# Side-chain substitutions in a minibinder directed at a bacterial esterase

The target is an esterase from Pseudomonadota, of which the sequence studied here may represent a single domain.

Target sequence: MAPLDSMDAYIAYAEKQAAFVSQVSLYTYIKTRAGTQWPKLFEDETYLKSMKMARWHIFGAAVADLSIYLGAMLVKRGAADARTAQDLSRQVIIRILSNYQQDDIPAKDFAEMTDEGLLRCDHADWTELAEGPAAFQPSADALIRWAPIADELKTLDEEIVRNSIHMRWINVRRDIKDNLVADAVIASA

The starting design is a largely helical minibinder of 89 residues.

Starting sequence: MIDFDDDDEDDKEKKNILKVYKLSKDEIKSIIEIIAKGEEFDDQLEIFFKDYDPKSPKSNKKFGAFLNLHALLPEISPDYVFKLVDFLD

The site on the target is mostly helical and draws chiefly on two stretches, Thr28 to Trp38 and Leu156 to Lys177. It mixes nonpolar side chains, such as Ile160, Met167 and Ile170, with polar and charged ones, such as Thr32, Asp157 and Arg174. The binder faces it with helices 1, 3 and 4.

All structures and binding outcomes here are computed predictions, with no affinity measurements behind them. Each variant is made from, and compared with, the current lead, which is initially the starting design. Substitutions always refer to the binder.

## 1. N60H

The binder's Asn60, in helix 4, only grazes the target's Arg33 and Ile160. With N60H, the predicted hold of the binder on the target tightens, and the variant becomes the current lead.

His60 forms hydrogen bonds to the target's Asp157 and the backbone of Leu156, and rests against Ile160. An imidazole ring offers both polar nitrogens and a flat face, which probably suits a spot where hydrogen-bond acceptors lie beside an aliphatic side chain.

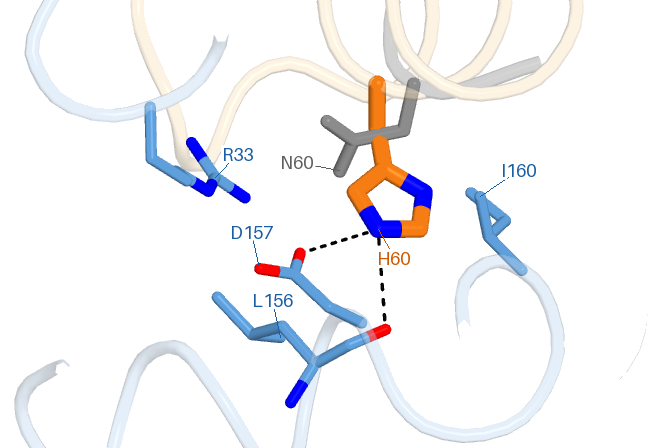
N60H, with the old side chain in gray, the new one in orange, and the target's Arg33, Leu156, Asp157 and Ile160 in blue. Only one of the repeated predictions is pictured each time, with dashes for its possible hydrogen bonds; some don't hold up in repeat predictions, and the text doesn't count them.

## 2. P54E and F63W

The binder's Pro54 lies in a loop and brushes the target's Arg33, while Phe63, in helix 4, sits against the target's Tyr29, Thr32, Asp157 and Ile160. As a result of P54E and F63W, predicted affinity is gained, and both are carried forward.

Glu54 makes no lasting contact, and Trp63 keeps the partners of the phenylalanine. The larger ring may fill the space between the two target stretches more fully, although the paired substitutions prevent crediting either alone.

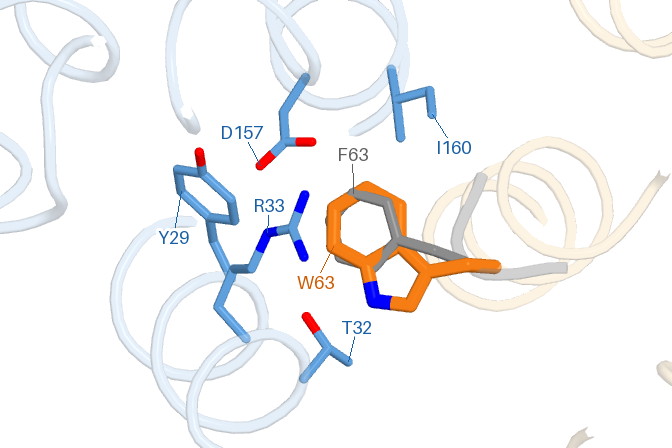
F63W beside the target's Tyr29, Thr32, Arg33, Asp157 and Ile160.

## 3. D7I and W63L

The binder's loop residue Asp7 touches the target's Arg174 and lies near the like charge of Asp178; Trp63 contacts the target's Tyr29, Thr32, Asp157 and Ile160. What D7I and W63L produce is much weaker predicted binding, and the current lead stands.

The variant cannot be placed reliably on the target, so its contacts are unknown. Leucine may be too small to replace the aromatic ring, but removing the charge at position 7 could also contribute.

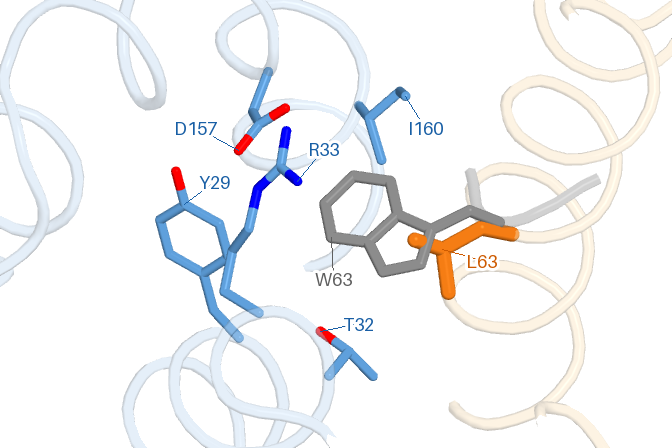
W63L laid onto the earlier design's pose, with the target's Tyr29, Thr32, Arg33, Asp157 and Ile160.

## 4. N68S

In helix 4, the binder's Asn68 hydrogen-bonds to the backbone of the target's Ile160 and touches Asn163 and Met167. The model indicates that N68S strengthens the interface, and this variant takes over as the current lead.

Ser68 merely skims the target's Asn163, Ser164 and Met167. The binder's Lys14 and Ala71 gain contact with Met167, while Tyr21 and Leu67 lose contact with Ile160. A smaller side chain may let its neighbours settle around the methionine, outweighing the lost hydrogen bond.

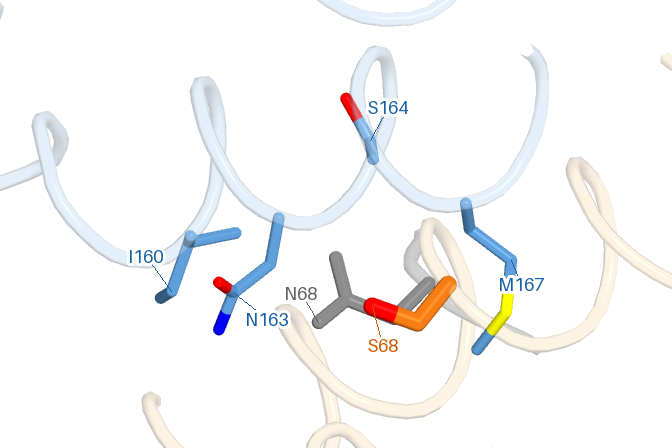
N68S beside the target's Ile160, Asn163, Ser164 and Met167.

## 5. E54P and H60N

These substitutions restore two starting residues. The binder's Glu54 has no regular partner, whereas His60 bonds to the target's Asp157 and leans on Ile160. With E54P and H60N, the modelled hold on the target loosens, so neither is kept.

Pro54 also lacks a partner, and Asn60 retains only a faint touch on the target's Ile160. A new salt bridge from the binder's Asp7 to the target's Arg174 does not make up the difference. Since N60H helped on its own, losing the histidine is the likelier cause.

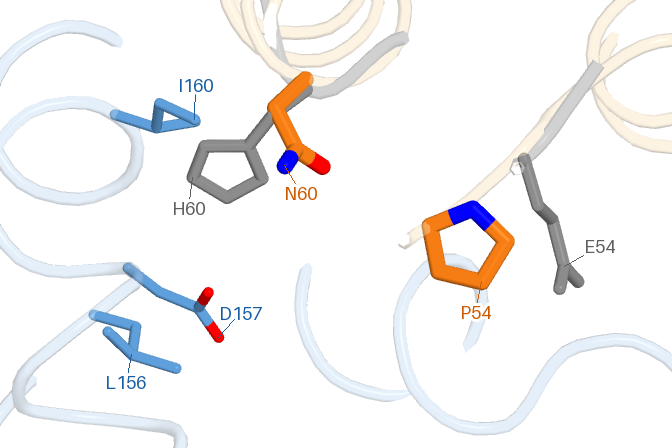
H60N and E54P, with the target's Leu156, Asp157 and Ile160.

## 6. Y21H

The binder's Tyr21, in helix 1, hydrogen-bonds to the target's Asn163. As a result of Y21H, a great deal of predicted affinity is lost, and the current lead is retained.

His21 makes no persistent contact with the target. Histidine can form hydrogen bonds, but it is shorter than tyrosine and probably cannot span this distance.

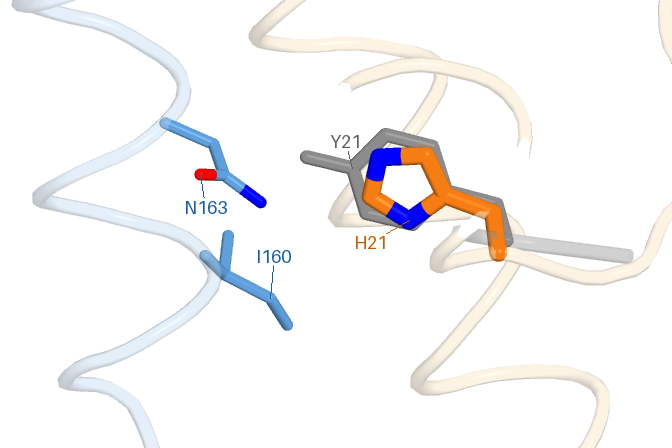
Y21H with the target's Ile160 and Asn163.

## 7. L45F and L72Y

The binder's Leu45, in helix 3, lies against the target's Lys31 and Thr32, and Leu72, in helix 4, against Met167. What L45F and L72Y produce in the model is far weaker binding, and both are discarded.

Phe45 meets the target's Thr32 and Gly35 but no longer Lys31, while Tyr72 stays on Met167. The binder's Trp63 also loses a hydrogen bond to the backbone of the target's Thr32. One or both rings may be too bulky for spaces that accommodate leucine.

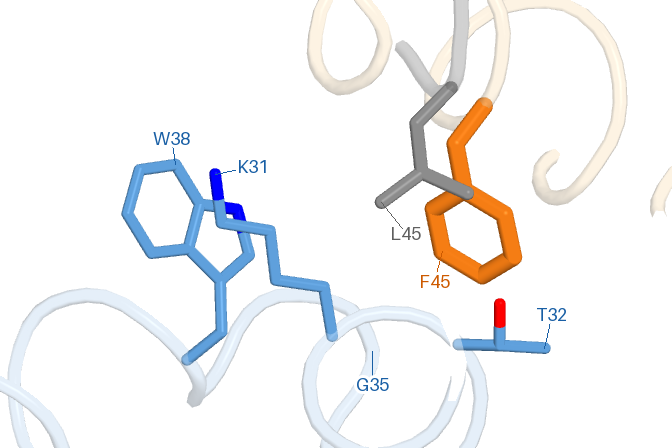
L45F beside the target's Lys31, Thr32, Gly35 and Trp38.

## 8. S68D and A71G

In helix 4, the binder's Ser68 lightly touches the target's Asn163, Ser164 and Met167, and Ala71 nestles against Ser164, Met167 and Arg168. According to the model, S68D and A71G greatly weaken the interface, so the current lead remains.

No dependable arrangement of the complex emerges. Aspartate may bury a charge in a tight space, while glycine removes a contacting methyl group and tends to destabilise helices; either could be responsible.

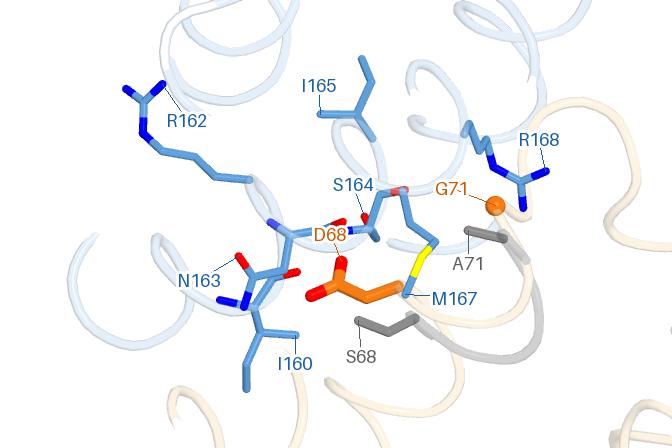
S68D and A71G laid onto the earlier design's pose, with target residues including Asn163, Ser164, Met167 and Arg168.

## 9. F41A

The binder's Phe41, in helix 3, covers the target's Thr28 and Lys31. With F41A, the computed hold on the target loosens, and the substitution is dropped.

Ala41 has no consistent contact with the target. The ring presumably buries the threonine's methyl group and the lysine's hydrocarbon stem, which alanine is too short to do.

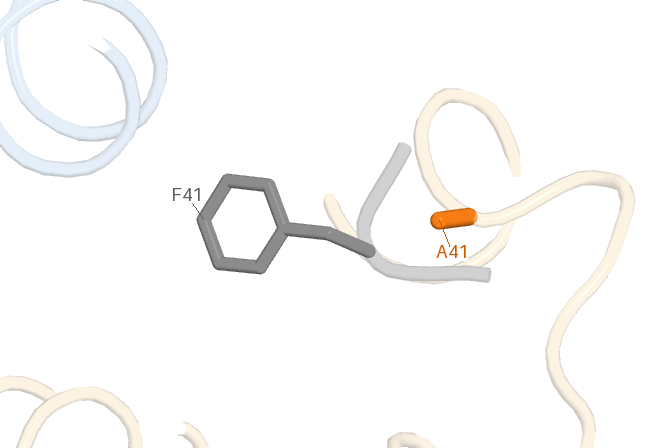
F41A, with the old binder laid onto the new pose and no target residue close enough to be drawn.

## 10. F41L and L45Q

The binder's Phe41 and Leu45, a helical turn apart, together cover the target's Thr28, Lys31 and Thr32. As a result of F41L and L45Q, predicted affinity falls sharply, and neither is adopted.

The binder's position on the target becomes uncertain. Shrinking one side chain and making the other polar probably erodes a shared hydrophobic patch, though their separate effects are unresolved.

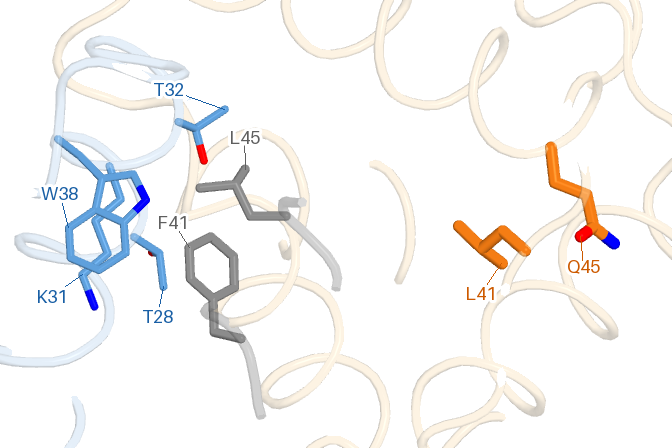
L45Q and F41L laid onto the earlier design's pose, with the target's Thr28, Lys31, Thr32 and Trp38.

## 11. I28L and W63Y

The binder's Ile28, in helix 2, has no sustained contact with the target. Its Trp63 touches the target's Tyr29, Thr32, Arg33, Asp157 and Ile160, and bonds to the Thr32 backbone. What I28L and W63Y produce is tighter predicted binding, making this variant the current lead.

Leu28 likewise stays out of contact, while Tyr63 hydrogen-bonds to the target's Thr32 and lies against Thr32 and Ile160. The binder's Asp42 exchanges a salt bridge with the target's Lys31 for a hydrogen bond to Trp38. Tyrosine may fit better despite having fewer partners, but an indirect effect of Leu28 cannot be excluded.

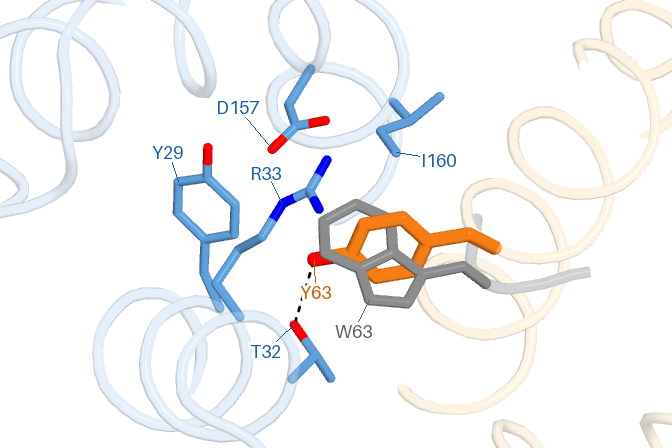
W63Y beside the target's Tyr29, Thr32, Arg33, Asp157 and Ile160.

## 12. F49Y

The binder's Phe49, in helix 3, rests on the target's Thr32. The model suggests that F49Y weakens the interface, so phenylalanine stays.

Tyr49 bonds to the backbone of the target's Thr32 and touches Gly35. However, the binder's Asp42 switches from the target's Trp38 back to Lys31, and Leu67 loses contact with Ile160. Accommodating the hydroxyl may shift the binder at a cost greater than the new bond repays.

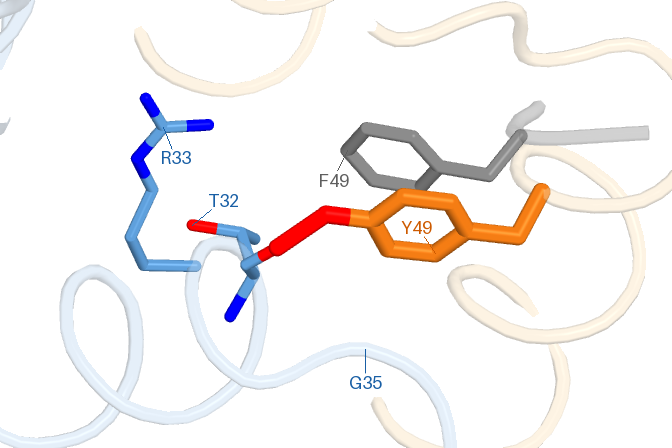
F49Y beside the target's Thr32, Arg33 and Gly35.

## 13. K14M and L67V

The binder's Lys14, in helix 1, runs along the target's Met167 and Ile170 and hydrogen-bonds to Asn171, near the like charge of Arg174. Its Leu67, in helix 4, touches the target's Ile160. With K14M and L67V, the predicted hold on the target loosens considerably, and the current lead is unchanged.

Met14 still touches the target's Met167, Ile170 and Asn171 but lacks the hydrogen bond, and Val67 meets Thr28 and Ser164 instead of Ile160. Either loss could outweigh any relief of charge repulsion, as could valine's lower helix propensity.

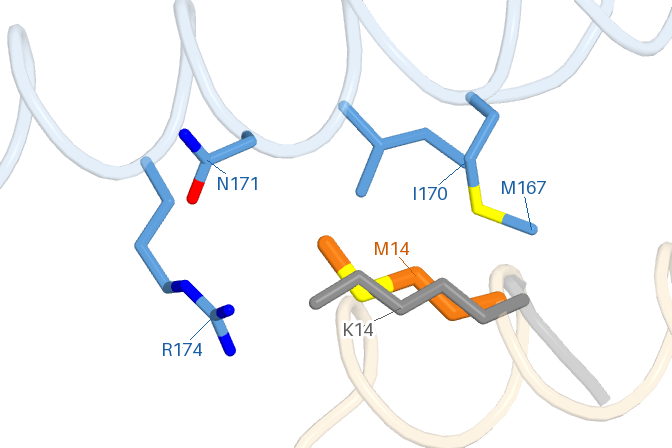
K14M beside the target's Met167, Ile170, Asn171 and Arg174.

## 14. K14E and D42A

The binder's Lys14 contacts the target's Met167, Ile170 and Asn171, while Asp42, in helix 3, touches and hydrogen-bonds to the target's Trp38. As a result of K14E and D42A, much computed affinity is lost, and the pair is set aside.

The prediction yields no trustworthy placement. Glutamate might seem a good match for the target's nearby Arg174, but it lacks lysine's long stem and hydrogen-bond donor, and alanine cannot bond to Trp38. Either change could account for the outcome.

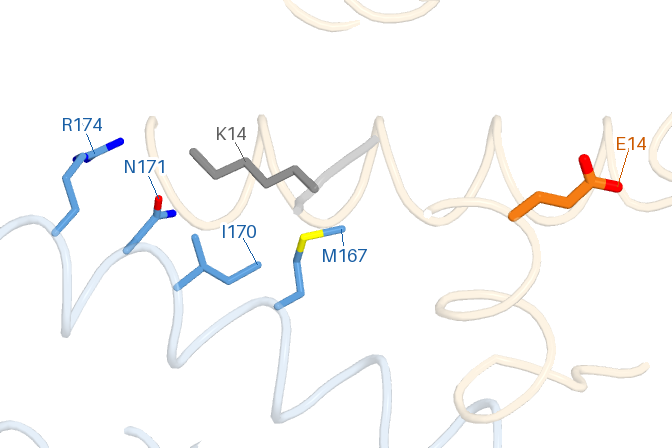
K14E laid onto the earlier design's pose, with the target's Met167, Ile170, Asn171 and Arg174.

## 15. K15I and P74N

Neither the binder's Lys15, in helix 1, nor its Pro74, in helix 4, makes regular contact with the target. What K15I and P74N produce is far weaker modelled binding, and neither is carried forward.

The binder can no longer be located with confidence. The contacts do not explain this, although an effect on the binder's own fold is possible.

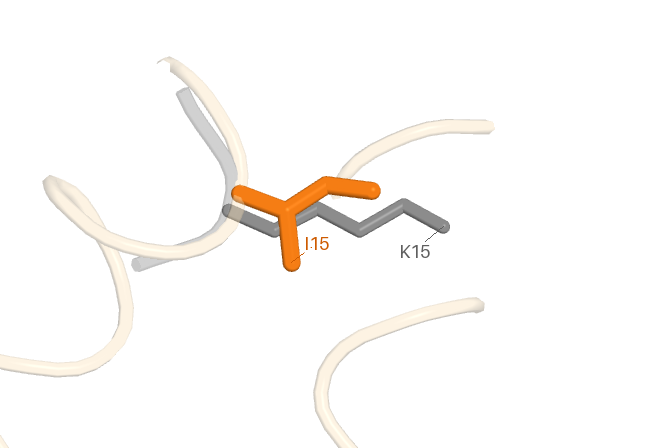
K15I laid onto the earlier design's pose, with no target residue close enough to be drawn.

## The final design and the preferences of the site

The best design overall is variant 11, which differs from the start by I28L, P54E, N60H, F63Y and N68S. It is predicted to bind far better than the starting design, and its interface is modelled with confidence.

Final sequence: MIDFDDDDEDDKEKKNILKVYKLSKDELKSIIEIIAKGEEFDDQLEIFFKDYDEKSPKSHKKYGAFLSLHALLPEISPDYVFKLVDFLD

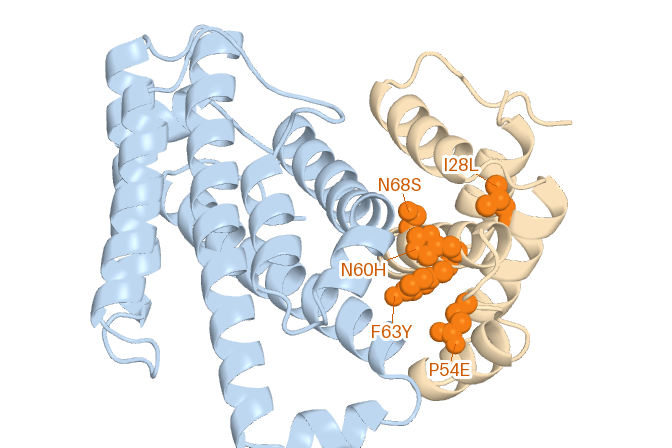
The final complex, with the target in pale blue, the binder in pale orange, and side chains that differ from the start as orange spheres.

The predictions favor nonpolar cover over both target stretches. The binder's Phe41, Leu45 and Phe49 cover the target's Thr28, Lys31 and Thr32, and its Ile17, Leu18, Ala71 and Leu72 surround the target's Met167. An aromatic residue at binder position 63, tyrosine in the best design, bridges the target's Thr32 and Ile160, with the binder's Leu67 alongside.

They also favor polar side chains of suitable reach: histidine at binder position 60 for the target's Asp157, tyrosine at 21 for Asn163, and a small, neutral serine at 68. The binder's Lys14 and Asp42, which bond to the target's Asn171 and Trp38, appear worth keeping, although that evidence comes from paired substitutions.

Single substitutions argue against shortening the binder's side chain at 21 or 41 and against adding a hydroxyl at 49. Paired ones suggest avoiding leucine at 63, added bulk at 45 or 72, polarity at 45, valine at 67, an acid at 68 and glycine at 71. Even positions without target contacts call for care, and an added hydrogen bond does not by itself ensure tighter predicted binding.